Researcher: The target is the AP complex subunit sigma: MIHFVLLISRQGKVRLTKWYSPYTQKERSKVIRELSGVILSRAPKLCNFVEWRGHKVVYKRYASLYFCMCIDDADNELEVLEMIHHFVEILDRYFGSVCELDLIFNFHKAYYILDEILICRRASGVEQKKLLLG

The starting nanobody, numbered sequentially along its chain, is: QVQLQESGGGLVQPGGSLRLSCAASGSSISDDTVGWYRQVPGKERELVATILDDDRTGFADSARGRFTISRGNAKNTVYLQMNNLKPEDTAVYYCWSHDPAFGPHETWGQGTQVTVSS

Modeller: All structures and changes in binding here are predictions, not measurements.

Researcher: What does the binder mutation D99N do in the first round?

Modeller: D99 sits in CDR3 and makes no lasting contact with the target. The mutant outperforms the starting design in silico and becomes the incumbent. N99 makes no lasting contact either, and binder W96 loses its packing against target F107. A negative charge is gone, but the contacts don't explain the gain.

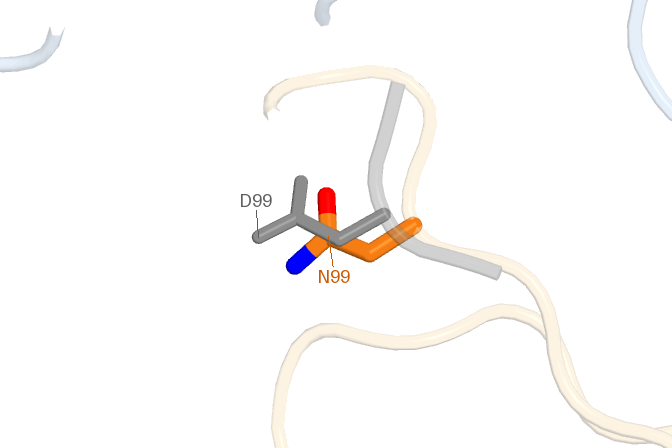
D99N is shown with the old side chain in gray and the new in orange, with no target residue (blue in other close-ups) near enough to draw. Each close-up shows one of several predicted models, with close polar atoms joined by dashes; the text counts only contacts that most of the models share.

Researcher: With N99 in place, how does D53G/E106Y fare?

Modeller: D53 in CDR2 forms a salt bridge with target R15, while E106 in CDR3 lies against target F107 and hydrogen-bonds to target H108. The pair underperforms heavily in silico and is dropped. Neither new residue holds a contact, the pose shifts, and binder T33 leaves target I104 and F105. Losing the polar anchors probably hurts, though the two mutations can't be separated.

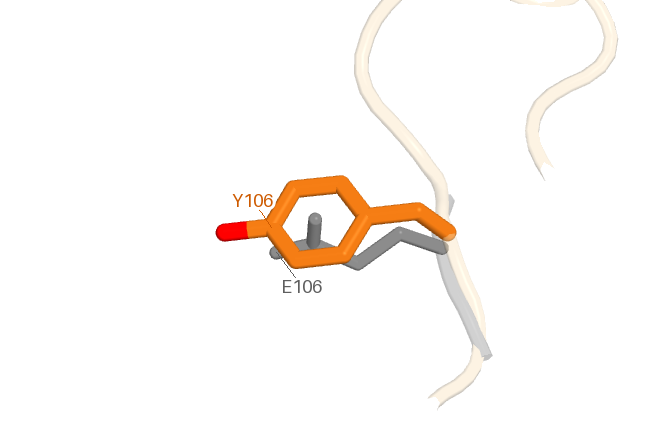
E106Y is shown with the old binder laid onto the new pose and no target residue close enough to draw.

Researcher: What about H98F/F102L, both in CDR3?

Modeller: Binder H98 rests on target F107, and binder F102 on target Q25. This design outperforms the incumbent in silico, so both mutations carry forward. F98 reaches target I104 as well as F107, L102 only grazes target T17 and Q25, and binder G103 loses its backbone hydrogen bond to T17. Phenylalanine may suit that hydrophobic helix face better than histidine, but either mutation could be responsible.

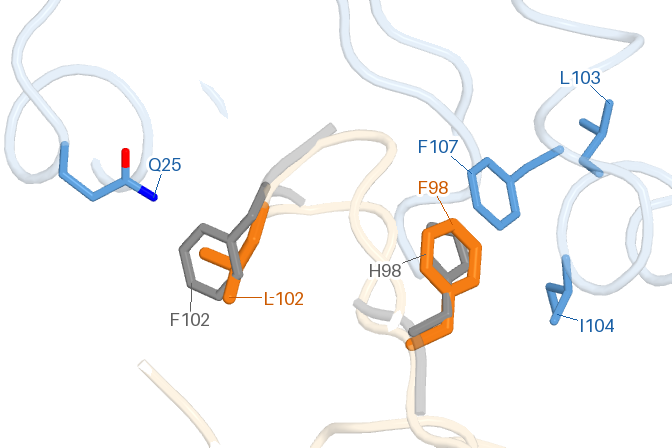
H98F/F102L is shown with target Q25, L103, I104 and F107.

Researcher: And D54Y in CDR2?

Modeller: Binder D54 just brushes target K13 and R15. In silico the mutant underperforms, so aspartate stays. Y54 does pack against target Q11 and K13, but a negative charge near those basic side chains may be worth more than the added contact.

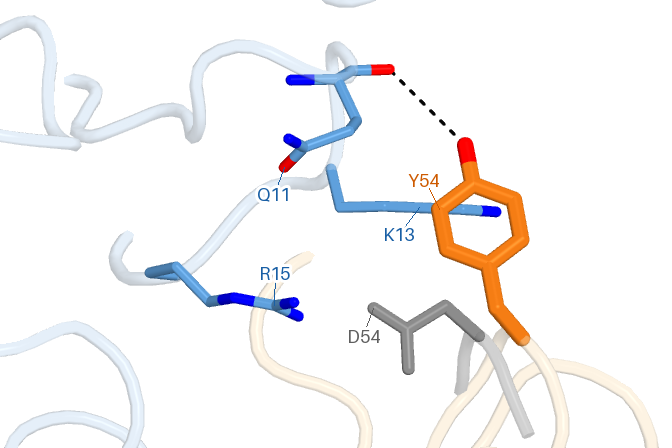
D54Y is shown with target Q11, K13 and R15.

Researcher: What happens with A101Y/H105F?

Modeller: In CDR3, A101 sits against target V14, and H105 skims target F107. The pair underperforms by a wide margin in silico and is discarded. No reliable pose emerges, so there are no new contacts to interpret. Tyrosine might be too large for alanine's place, but that is a guess.

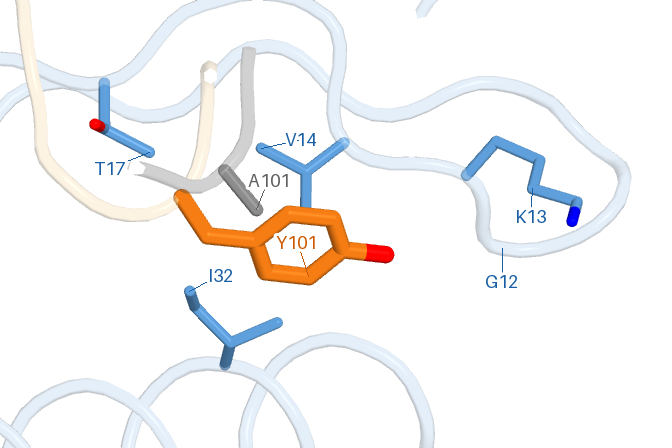
A101Y is shown with target G12, K13, V14, T17 and I32.

Researcher: How does T50H compare with the incumbent?

Modeller: T50 in CDR2 touches target F105. The mutant outperforms the incumbent in silico and replaces it, adding H50 to F98, N99 and L102. Histidine touches the same target residue. Its ring may fit the phenylalanine better, though no new partner accounts for the gain.

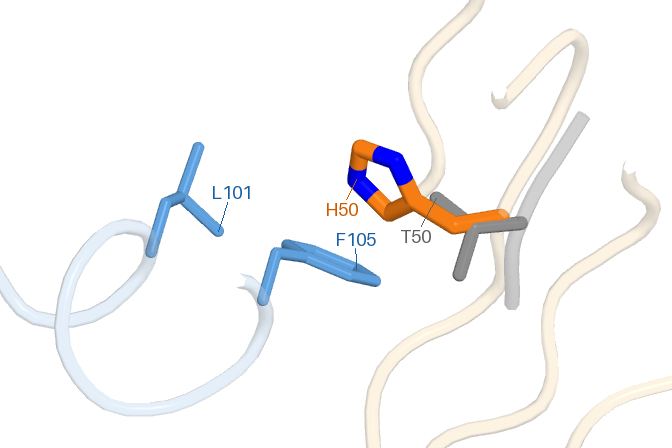
T50H is shown with target L101 and F105.

Researcher: What does W96Y/A101S do on that background?

Modeller: W96 in CDR3 now covers target I104 and F105, and binder A101 meets target V14. The result underperforms badly in silico, and neither mutation is kept. Y96 contacts target F107 instead, S101 only grazes V14 and its surroundings, and binder T33 loses I104 and F105. Thinner coverage of that hydrophobic patch is a plausible cause, although serine may contribute.

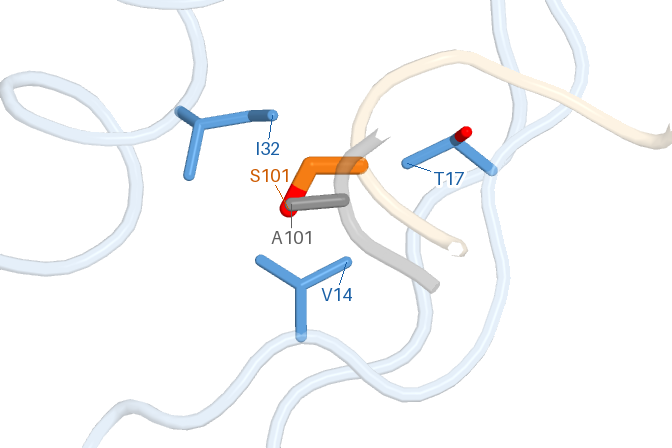
A101S is shown with target V14, T17 and I32.

Researcher: How about L52Y?

Modeller: L52 in CDR2 nestles against target L101 and F105. Tyrosine underperforms severely in silico, so leucine remains. Y52 keeps target L101 but trades F105 for I104. A large, rigid ring with a polar tip probably fits this hydrophobic spot poorly.

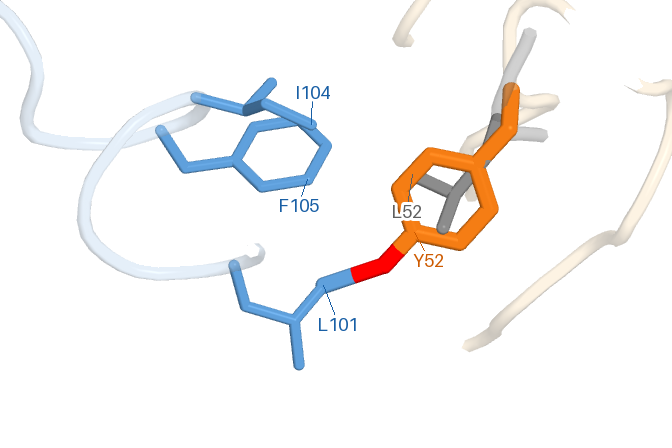
L52Y is shown with target L101, I104 and F105.

Researcher: What comes of D53W/L102H?

Modeller: Binder D53 touches target K13 and pairs with R15, while binder L102 lightly contacts target Q25. In silico this round greatly underperforms the incumbent, which stands. W53 lies against target K13, R15 and I104, and H102 remains peripheral. The salt bridge to R15 is gone, as is the one between binder R56 and target E100. The added packing seems a poor substitute for those charge pairs.

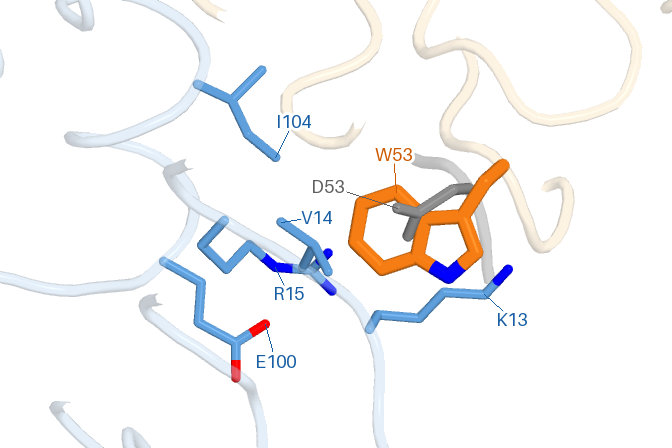
D53W is shown with target K13, V14, R15, E100 and I104.

Researcher: What about T33G, in CDR1?

Modeller: T33 packs against target I104 and F105. The glycine variant underperforms in silico and is set aside. G33 holds no contact, although binder H50 picks up target L101. Removing the side chain probably leaves a gap over the hydrophobic patch and may loosen the loop.

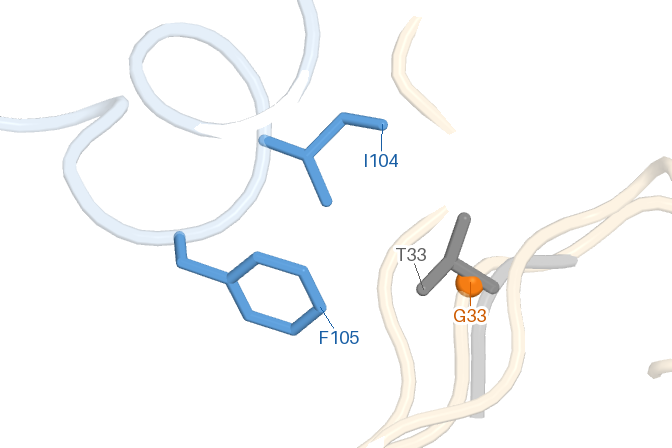
T33G is shown with target I104 and F105.

Researcher: How does L52F fare?

Modeller: Binder L52 contacts target L101 and F105. Phenylalanine underperforms in silico, though less than tyrosine, and is not adopted. F52 keeps the same partners, so the contacts alone don't explain the loss. Both results suggest that a ring is awkward here, with tyrosine's hydroxyl perhaps adding a penalty.

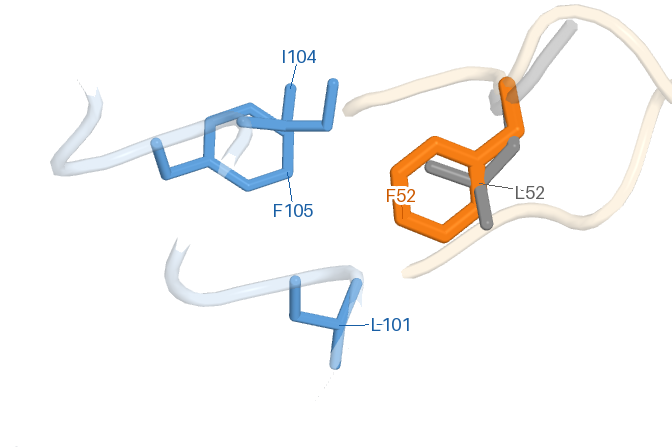
L52F is shown with target L101, I104 and F105.

Researcher: And E106F in CDR3?

Modeller: E106 leans on target F107 and hydrogen-bonds to target H108. The mutant underperforms sharply in silico, so glutamate stays. F106 still touches F107 but cannot make the hydrogen bond, and binder T33 and L52 both lose target F105. This single mutation shows that the glutamate matters to predicted binding, probably because its bond helps seat the nanobody.

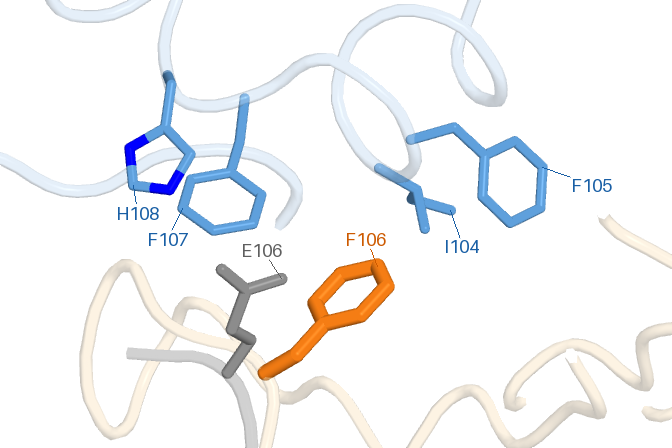
E106F is shown with target I104, F105, F107 and H108.

Researcher: What does F98M/A101T do?

Modeller: Binder F98 covers target I104 and F107, and binder A101 touches target V14. Together the mutations underperform in silico, leaving the incumbent unchanged. M98 keeps the same partners, while T101 exchanges V14 for a backbone hydrogen bond to target T17. Binder L102 and G103 gain backbone hydrogen bonds too. These may not make up for losing the aromatic ring or alanine's fit, but neither loss is isolated.

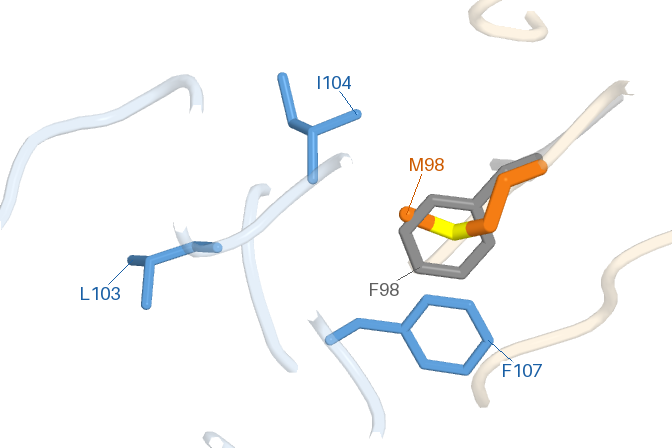
F98M is shown with target L103, I104 and F107.

Researcher: What happens with T33F/P100W?

Modeller: Binder T33 sits on target I104 and F105. P100 in CDR3 lies against target V14 and R15, with a backbone hydrogen bond to T17. In silico the pair underperforms by a large margin and is dropped. W100 keeps those contacts and spreads to target L16, F107 and Y111, while F33 trades target F105 for R15. Meanwhile, binder L52, F98 and A101 lose target F105, I104 and V14, respectively. The bulky newcomers probably gain contact by displacing their neighbours.

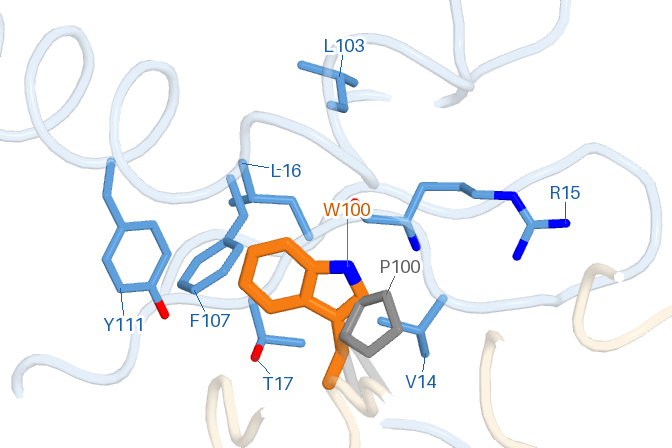
P100W is shown with target V14, R15, L16, T17, L103, F107 and Y111.

Researcher: How does D53V compare?

Modeller: Binder D53 touches target K13 and forms the salt bridge with R15. Valine underperforms in silico, so aspartate is retained. V53 has no stable partner, and binder L52 loses target F105. With no second mutation involved, this supports the inference that the charge pair matters, consistent with the glycine and tryptophan rounds.

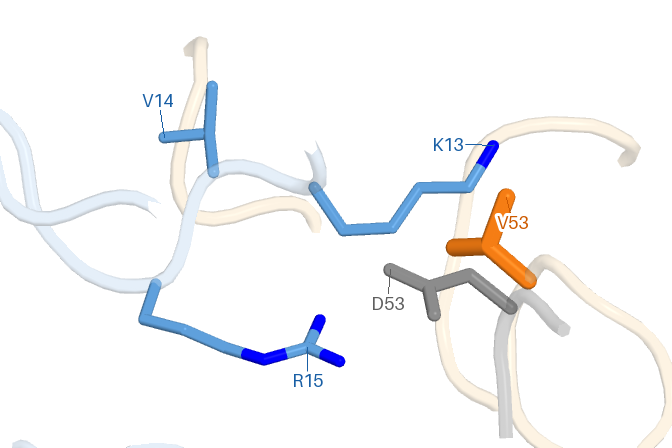
D53V is shown with target K13, V14 and R15.

Researcher: What about L52V?

Modeller: Binder L52 rests against target L101 and F105. The mutant roughly ties with the incumbent in silico and does not replace it. V52 only brushes target L101 and I104. Leucine's packing therefore seems dispensable, and avoiding bulk may matter more here than filling the space.

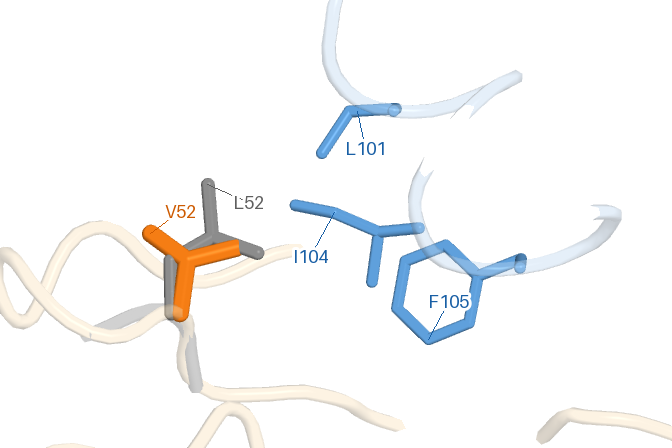
L52V is shown with target L101, I104 and F105.

Researcher: Which design is best overall?

Modeller: The one carrying T50H/H98F/D99N/F102L, which far outperforms the start in silico and has a confidently predicted interface. Its sequence is: QVQLQESGGGLVQPGGSLRLSCAASGSSISDDTVGWYRQVPGKERELVAHILDDDRTGFADSARGRFTISRGNAKNTVYLQMNNLKPEDTAVYYCWSFNPALGPHETWGQGTQVTVSS

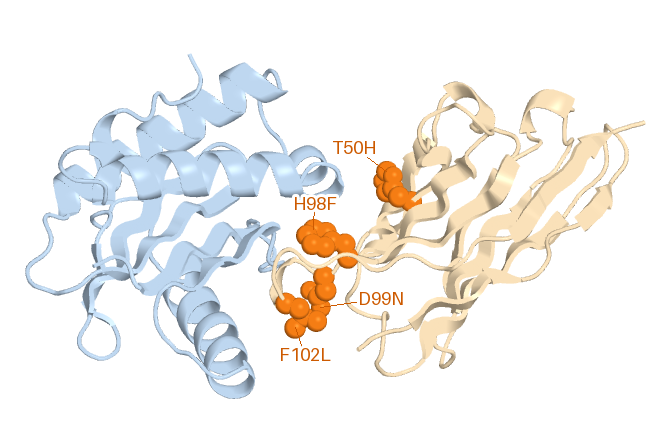
The whole final complex is shown with the target in pale blue, the binder in pale orange and the side chains that differ from the start as orange spheres.

Researcher: So what does this target want from a binder?

Modeller: The predictions favor close coverage of the target's hydrophobic I104, F105 and F107. The binder supplies it through rings at H50, W96 and F98, supported by T33, framework L47 and P104, which also reaches target Y111. Histidine beats threonine at binder position 50, and threonine beats glycine at 33, whereas the evidence for W96 and F98 comes from paired mutations. Binder position 52 does best with a modest aliphatic side chain, either leucine or valine.

Around that patch, they favor polar partners: binder D53 for target R15, and binder E106 for target H108. The best design also pairs binder R56 with target E100 and keeps binder D54 near target K13 and R15. In CDR3, compact P100 and A101 appear to suit the surface around target V14, though neither is varied alone. Asparagine is preferred to aspartate at binder position 99, for reasons the contacts leave open.

The predictions disfavor aromatic rings at binder position 52, bulky additions beside target V14, and trading the acidic residues at binder positions 53, 54 and 106 for hydrophobic ones. Extra contact does not improve predicted binding here when it costs a charge pair or disturbs the existing packing.